Biochemist: Let's start with the surface the binder covers. The target is a tetratricopeptide repeat protein from Allobacillus, perhaps only one domain of it, and such repeats are stacked helices that often serve as docking surfaces for other proteins.
Target sequence: MEEQLNQAMTLRENGELNKSKSLLVELAEIYPFYASINYECAQSLMLVGKESEAVPYFEQALRLGLPSEALADTYIYLSQGYQVIGDQERAIEAFQKGNQLKQEQNKLEQHQRAVDANKVTE
Starting binder, 94 residues: MSEEELEEIEEELEELIEALEELLSFVIEAIKDDDGDEEDKKRALEVAKERARKIKKKARKILAKNATKKHRELWNKMLFLLAKIGIEIDKVLK

Structure prediction before any mutation:
Amino acid sequence: MEEQLNQAMTLRENGELNKSKSLLVELAEIYPFYASINYECAQSLMLVGKESEAVPYFEQALRLGLPSEALADTYIYLSQGYQVIGDQERAIEAFQKGNQLKQEQNKLEQHQRAVDANKVTE
Amino acid sequence: MSEEELEEIEEELEELIEALEELLSFVIEAIKDDDGDEEDKKRALEVAKERARKIKKKARKILAKNATKKHRELWNKMLFLLAKIGIEIDKVLK
Repeated sequence: MEEQLNQAMTLRENGELNKSKSLLVELAEIYPFYASINYECAQSLMLVGKESEAVPYFEQALRLGLPSEALADTYIYLSQGYQVIGDQERAIEAFQKGNQLKQEQNKLEQHQRAVDANKVTE
Repeated sequence: MSEEELEEIEEELEELIEALEELLSFVIEAIKDDDGDEEDKKRALEVAKERARKIKKKARKILAKNATKKHRELWNKMLFLLAKIGIEIDKVLK
């Protein structure tokens, strides 16, 4: 599992996006209950223009639990996938959730930058 | 791939991000137009939708050359803009 996941990430870094996607789809079929594998599979599908196919993998990753820093982007990816499917209600809901999470993330980052700037005066 | 080639890919993606930002501004302004003909508004939004599709396709072709972490971050920003453009257009065309 981990060796094949590392291979898929290396393929992605090298621009071999379809090969990486094929490996990750295979990994998600073998190991369907890892949030990270479902997430990376969905990401590869987004990169090769198969957004509708990415939707069930993003949904599974959310059900299994993603770290909070990945949530905003995941909902934005879902919004794109739902738009391609033609499910506008779900696309709007996912976009609103993702946008809300990004705004919360930005507020936290602005606060941290202000804290760090005050430390420079020490 | 050479550092120059990677920088060219990054620059191409940034140009497409600028194009999407301009397209989003166009869409928002078209929706706000109080004295426009509703048929003309819908035509403008259909053109915007097709342009967004073409920009997305071009970005994917560029990413097929190489997809570093930086290039994927730019792609994620493009996906955000594309999602927002699509949502705004569909408010009128649906």
What does the binder meet there?

Structural biologist: Mostly helix faces, with a greasy strip flanked by polar and charged groups. The target's Leu47, Ile76, Tyr77, Ile92 and Phe95 supply the nonpolar part; its Glu13 and Glu51 supply acid, and its Gln80, Gln83 and Gln88 add polar edges. The binder answers with its second and third helices. Binder Lys56 and Arg60 pair with the target's Glu51, while binder Trp75, Leu79, Phe80 and Ile87 cover the greasy strip. Bear in mind that everything here is computed: a model proposes the structures and its own view of the interface ranks the candidates, with no measurement behind either.

Biochemist: The first candidate is Lys94→Ser, in the loop at the binder's end. The lysine lies against the target's Gln88. What happens when that long, charged chain is cut short?

Structural biologist: Very little. The swap is predicted to be tolerated, about level with the parent, so the parent stays. Ser94 only grazes the target's Gln88, which suggests that the lysine's contact contributes little.

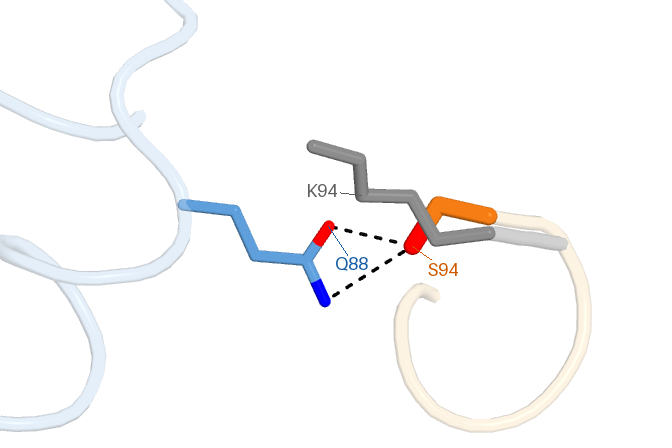
Close-up of Lys94→Ser beside the target's Gln88, with the old side chain in gray, the new one in orange and the target in blue. Here and below, any dashes link polar atoms that lie close in one sampled model; the text follows the consensus of the predictions, so the two can differ.

Biochemist: Next, Ile87→Val on the third helix. The isoleucine touches the target's Gln83, Ala91, Ile92 and Phe95. Valine is one carbon smaller but just as nonpolar.

Structural biologist: By the model, this candidate is more likely to bind, and it becomes the parent. Val87 keeps the target's Ile92 and Phe95 but gives up Gln83 and Ala91. Fewer contacts don't explain a gain; perhaps the smaller side chain simply fits more easily.

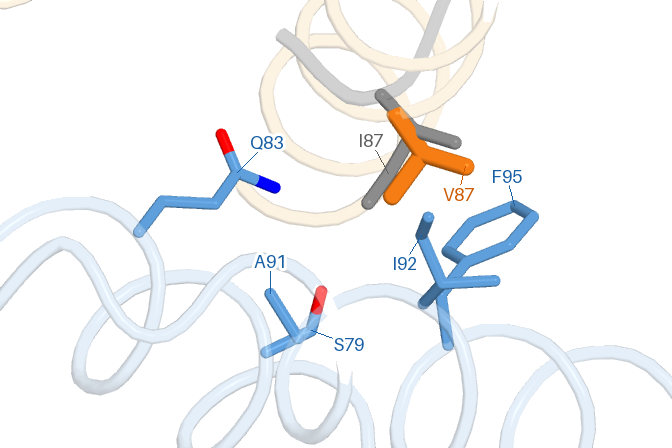
Close-up of Ile87→Val near the target's Gln83, Ala91, Ile92 and Phe95.

Biochemist: Now four swaps at once: Arg60→Gln + Asn66→Gly + Thr68→Ser + Lys69→Pro. Arg60 has a salt bridge with the target's Glu51 and lies along its Leu47, Val48 and Gly49. The other three, in or beside the loop between helices two and three, just brush the target near Glu13.

Structural biologist: The set is predicted to be advantageous, and all four are carried forward. Gln60 hydrogen-bonds to the target's Glu51 and to the backbone of its Met46. Gly66 still only skims the target, and Ser68 and Pro69 make no steady contact. Binder Arg72 also loses a salt bridge with the target's Glu13. Gln60's new hydrogen bonds may help, but the credit can't be divided among the four.

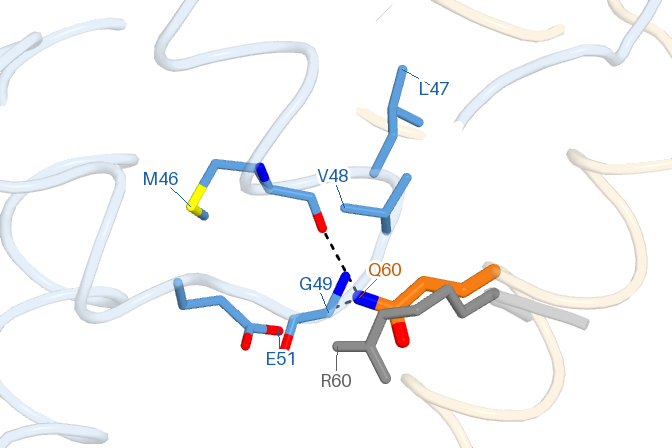
Close-up of Arg60→Gln near the target's Met46, Leu47, Val48, Gly49 and Glu51.

Biochemist: On that parent comes Gln60→Pro + Leu63→Val + Gly66→Ala + Phe80→Ile. Gln60 has the hydrogen bonds you just described, Leu63 and Gly66 make glancing contacts, and Phe80 sits against the target's Ile76, Phe95 and Lys102.

Structural biologist: This one is predicted to be strongly damaging, and the parent is kept. The model can't settle on how the two proteins dock, so there are no new contacts to read. Proline inside a helix is a reasonable suspect, since it disrupts helical hydrogen bonding, but four swaps together leave that unproven.

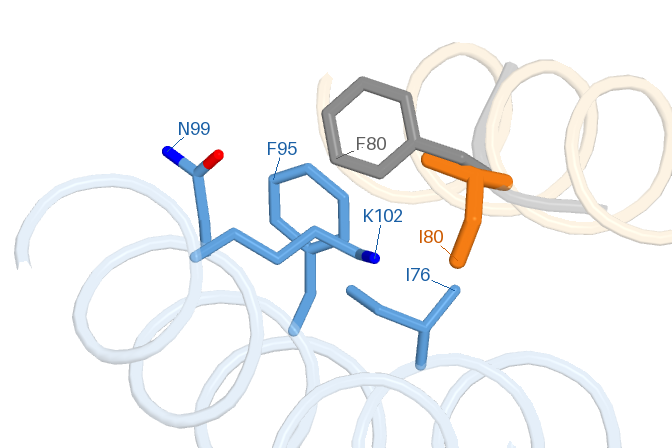
Close-up of Phe80→Ile, laid onto the earlier design's pose, near the target's Ile76, Phe95, Asn99 and Lys102.

Biochemist: A single swap, then: Ala64→Lys on the second helix. The alanine lightly touches the target's Gly15 and Leu17.

Structural biologist: It is less likely to bind, by the model, so the parent holds. Lys64 touches the same two residues just as lightly. The contacts don't account for the loss, though a long, charged chain beside a leucine is a plausible burden.

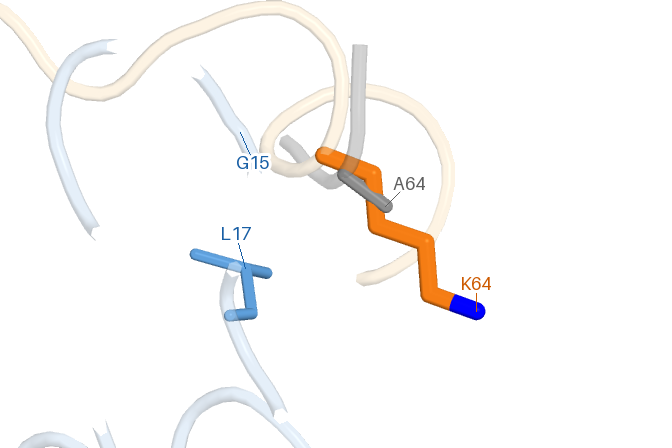
Close-up of Ala64→Lys near the target's Gly15 and Leu17.

Biochemist: What about Lys56→Tyr + Arg72→Glu + Leu79→Ala + Ala83→Met? Lys56 bridges to the target's Glu51 and hydrogen-bonds to its Gln80. Arg72 sits near the target's Arg12 but pairs with its Glu40. Leu79 covers the target's Met46 and Tyr77, and Ala83 touches Phe95 while its backbone hydrogen-bonds to Gln83.

Structural biologist: Strongly damaging, the model predicts, and the parent is unchanged. The docking is lost, so no individual swap can be judged. Still, the set removes two positive charges that face target acids and trims a greasy side chain, which fits the result.

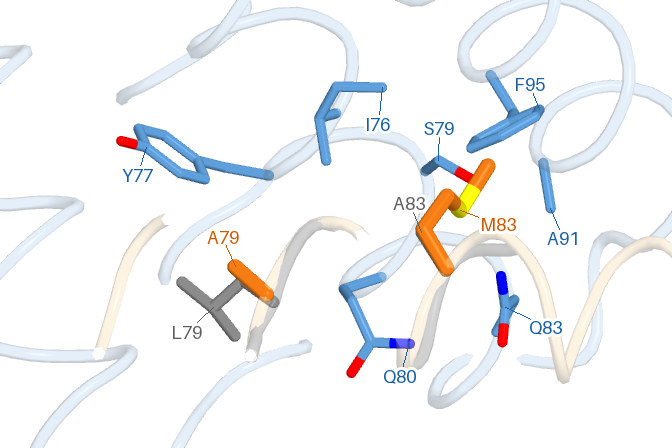
Close-up of Leu79→Ala and Ala83→Met, laid onto the earlier design's pose, near the target's Tyr77, Gln80, Gln83 and Phe95.

Biochemist: The following candidate is Gly66→Ala + Arg72→Ala + Lys84→Arg + Asp90→Ser. Lys84 rests on the target's Phe95, and Asp90 hydrogen-bonds to its Gln88. Gly66 and Arg72 are as before.

Structural biologist: The model rates it far less likely to bind, and the parent remains. Here the docking survives. Arg84 still covers the target's Phe95, but Ala72 reaches nothing steadily, Ser90 merely skims Gln88 and Ile92, and Ala66 grazes Gly15. Losing the salt bridge to Glu40 and the hydrogen bond to Gln88 may contribute, with no way to separate the four.

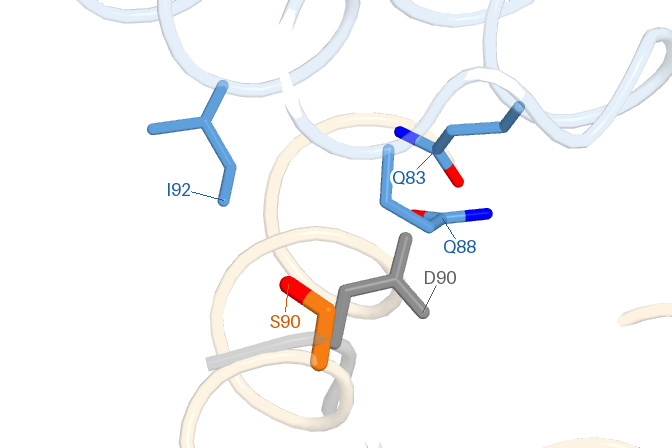
Close-up of Asp90→Ser near the target's Gln83, Gln88 and Ile92.

Biochemist: Back to position 64 with Ala64→Leu. This time the larger side chain is greasy, facing the target's Gly15 and Leu17.

Structural biologist: Even so, it is predicted to be strongly damaging, and the parent stands. Leu64 does gain firmer contact with the target's Leu17. With lysine also unfavorable here, the likely reading is that this spot has little room for anything bigger than alanine.

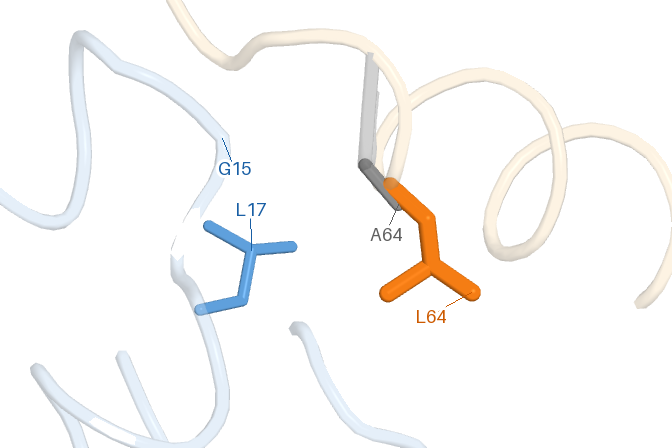
Close-up of Ala64→Leu near the target's Gly15 and Leu17.

Biochemist: Gly66→Ala now comes alone. It adds one methyl group in the loop, where the glycine skims the target's Glu13, Asn14 and Gly15.

Structural biologist: That methyl is costly: a strongly damaging swap, by prediction, and the parent keeps its glycine. Ala66 still grazes the target's Glu13 and Gly15, so contacts explain little. The loop may rely on glycine's flexibility, although the starting design has asparagine here in a different loop.

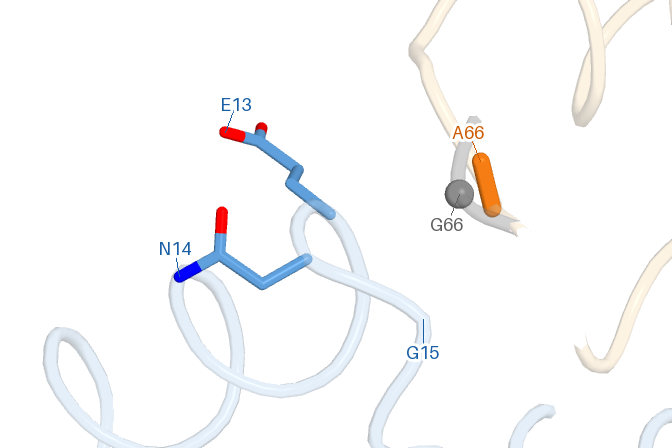
Close-up of Gly66→Ala near the target's Glu13, Asn14 and Gly15.

Biochemist: Then Leu63→Asn + Arg72→Glu + Lys84→Glu + Lys94→Arg. Leu63 lightly touches the target's Gly15, Leu17 and Leu47; Arg72 pairs with Glu40, Lys84 lies on Phe95, and Lys94 grazes Gln88.

Structural biologist: Binding looks far less likely to the model, and the parent isn't replaced. Asn63 just skims the target's two leucines, Glu84 stays on Phe95, and neither Glu72 nor Arg94 holds a steady contact. Gln60 also loses its hydrogen bond to Met46's backbone. Reversing the charge at 72, opposite the target's Glu40, is one likely cost among four swaps.

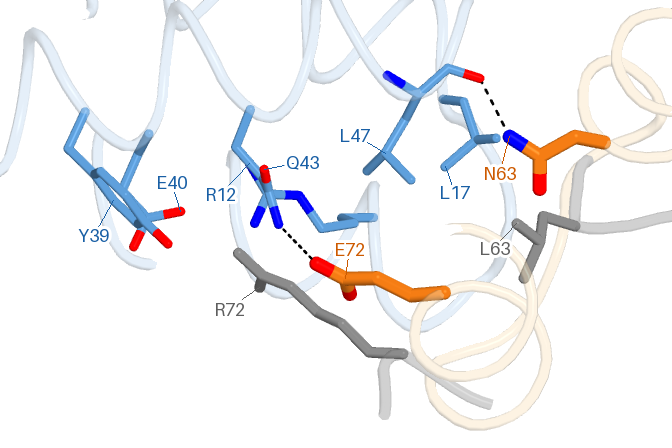
Close-up of Leu63→Asn and Arg72→Glu near the target's Arg12, Leu17, Glu40 and Leu47.

Biochemist: Another set: Leu63→Val + Phe80→Asp + Lys84→Gln + Lys91→Glu. Phe80 lies on the target's Ile76, Phe95 and Lys102, and Lys91 rests on its Ile92. Leu63 and Lys84 keep their earlier roles.

Structural biologist: Predicted to be strongly damaging; the parent carries on. The model finds no docking it trusts. Putting an acid where an aromatic ring meets the target's Ile76 and Phe95 is a likely problem, though the set doesn't isolate it.

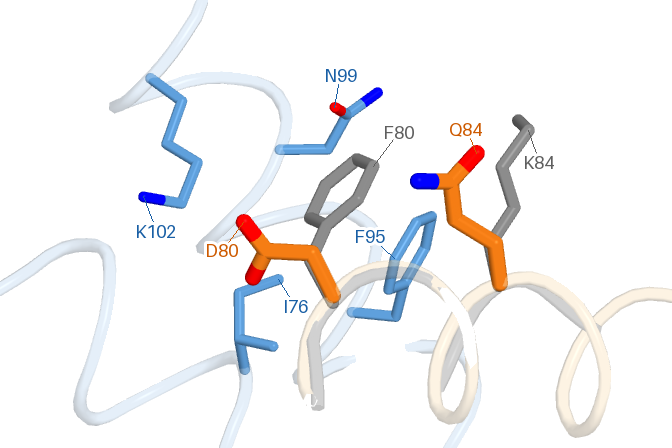
Close-up of Phe80→Asp and Lys84→Gln, laid onto the earlier design's pose, near the target's Ile76, Phe95, Asn99 and Lys102.

Biochemist: Asp90→Pro is a single swap near the end of the third helix. The aspartate hydrogen-bonds to the target's Gln88.

Structural biologist: The prediction is strongly damaging, and the parent is retained. The docked arrangement is no longer reliable. Proline can't make the aspartate's hydrogen bond and tends to break helices, so either effect could be responsible.

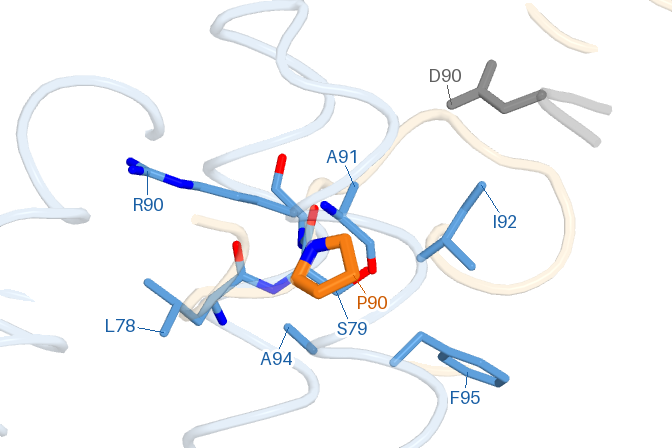
Close-up of Asp90→Pro, laid onto the earlier design's pose, near the target's Ala91, Ile92 and Phe95.

Biochemist: The next set looks gentler on charge: Lys56→Arg + Arg72→Lys + Leu79→Phe + Ala83→Lys. The old residues touch the target's Glu51 and Gln80, Glu40, Met46 and Tyr77, and Gln83 and Phe95, in that order.

Structural biologist: Gentle or not, it is much less likely to bind, by the model, and the parent stays put. Again there is no dependable docking to inspect. Positive charge is preserved at 56 and 72, so extra bulk at 79 and 83 is a fair suspicion, not a finding.

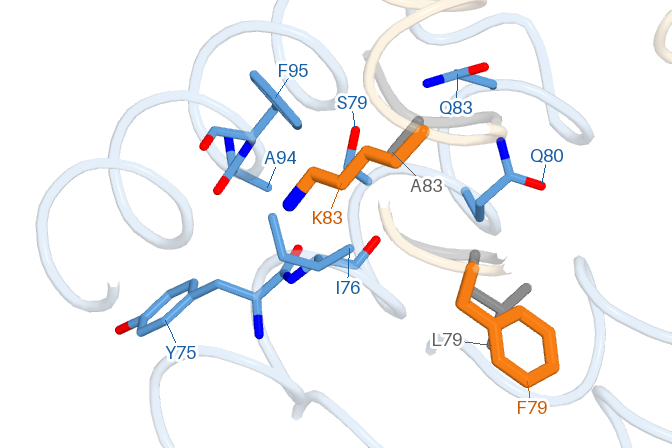
Close-up of Leu79→Phe and Ala83→Lys, laid onto the earlier design's pose, near the target's Ile76, Gln80, Gln83 and Phe95.

Biochemist: Leu79→Ile keeps the size and greasiness and changes only the branching. The leucine covers the target's Met46 and Tyr77.

Structural biologist: This swap is predicted to be advantageous and gives us a new parent. Ile79 keeps the target's Tyr77, gains Ile76 and Gln80, and leaves Met46. Elsewhere, binder Ala67 now pairs backbone to backbone with the target's Arg12, and Pro69 meets Glu13, while Asn76 loses some contact with Tyr77. The new branching probably suits this greasy patch better.

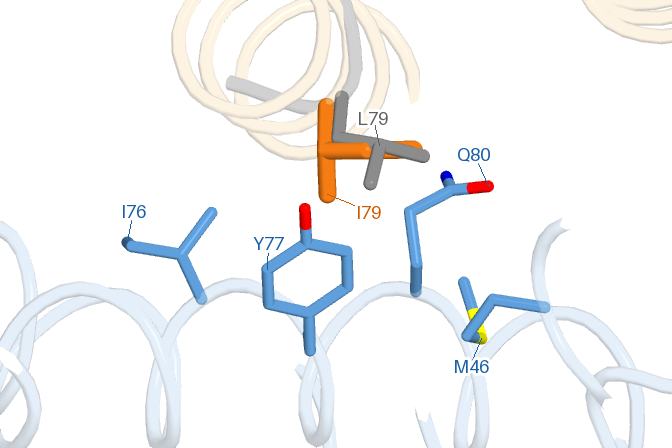
Close-up of Leu79→Ile near the target's Met46, Ile76, Tyr77 and Gln80.

Biochemist: On the new parent, Ala67→Val. This loop alanine touches the target's Arg12 and shares that backbone hydrogen bond with it.

Structural biologist: It is predicted to be tolerated, essentially a tie, so the parent keeps alanine. Val67 retains the hydrogen bond and adds the target's Leu47, but Pro69 loses Glu13 and Arg72 loses Gln43. Gains and losses plausibly cancel.

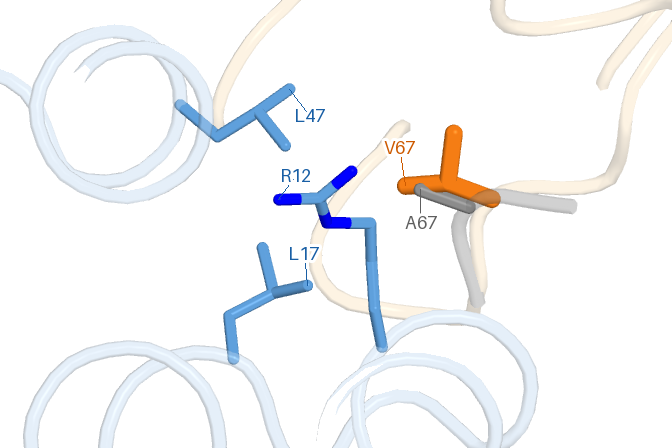
Close-up of Ala67→Val near the target's Arg12, Leu17 and Leu47.

Biochemist: And Gly66→Ala + Ala67→Met + Pro69→Leu + Leu82→Phe? Gly66 skims the loop region around the target's Gly15, Ala67 meets Arg12, Pro69 meets Glu13, and Leu82 lies on Gln80.

Structural biologist: Strongly damaging, by prediction, with the docking lost. Gly66→Ala is already harmful alone on the earlier parent, so it may be enough here; the other three can't be judged.

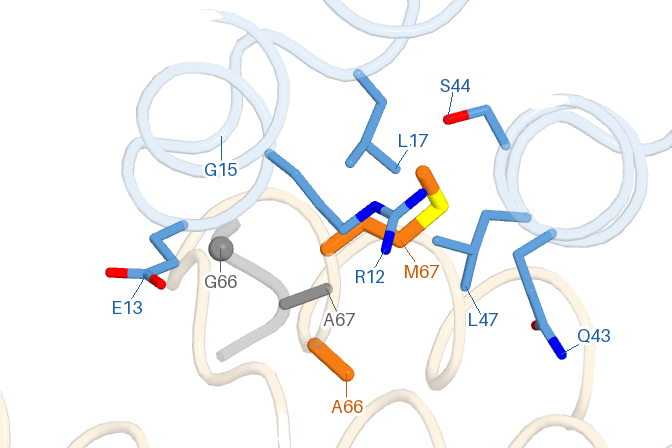
Close-up of Gly66→Ala and Ala67→Met, laid onto the earlier design's pose, near the target's Arg12, Glu13, Gly15 and Leu47.

Biochemist: So which design stands at the end?

Structural biologist: The Leu79→Ile parent. It differs from the start by Arg60→Gln, Asn66→Gly, Thr68→Ser, Lys69→Pro, Leu79→Ile and Ile87→Val, and the model rates it far more likely to bind than the starting design.
Final binder: MSEEELEEIEEELEELIEALEELLSFVIEAIKDDDGDEEDKKRALEVAKERARKIKKKAQKILAKGASPKHRELWNKMIFLLAKIGVEIDKVLK

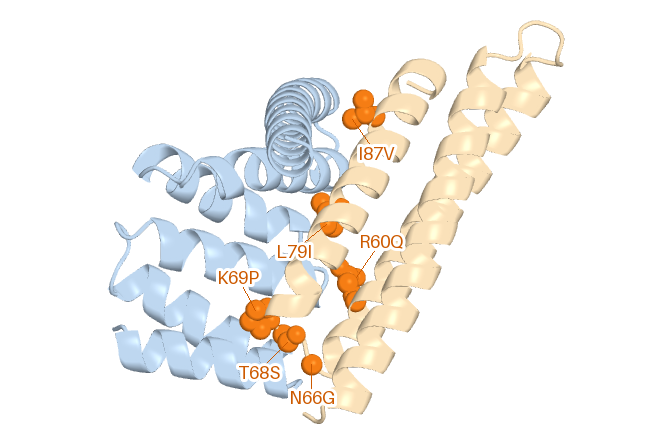
The whole final complex, target in pale blue and binder in pale orange, with the side chains that differ from the start as orange spheres.

Biochemist: What, then, does this target want from a binder?

Structural biologist: The predictions favor a greasy core on the binder's third helix: isoleucine at 79 and valine at 87, each supported by a single swap, alongside Phe80 and the untested Trp75, against the target's Ile76, Tyr77, Ile92 and Phe95. Around it they favor polar partners: Lys56 for the target's Glu51, Arg72 for its Glu40, Gln60 for Glu51 and Met46's backbone, and Asp90 near Gln88. The evidence for Phe80, Lys56, Arg72 and Gln60 comes only from grouped swaps, so it is suggestive.

Biochemist: And what should a designer avoid?

Structural biologist: Anything larger than alanine at 64, where both lysine and leucine are unfavorable; alanine in place of Gly66 in this loop; and proline at 90. Those rest on single swaps. Positions 67 and 94 look more forgiving, since valine and serine, respectively, are tolerated there. Acid at 72 or 80 appears only in failing sets, so it is best treated as a risk, not a proven fault.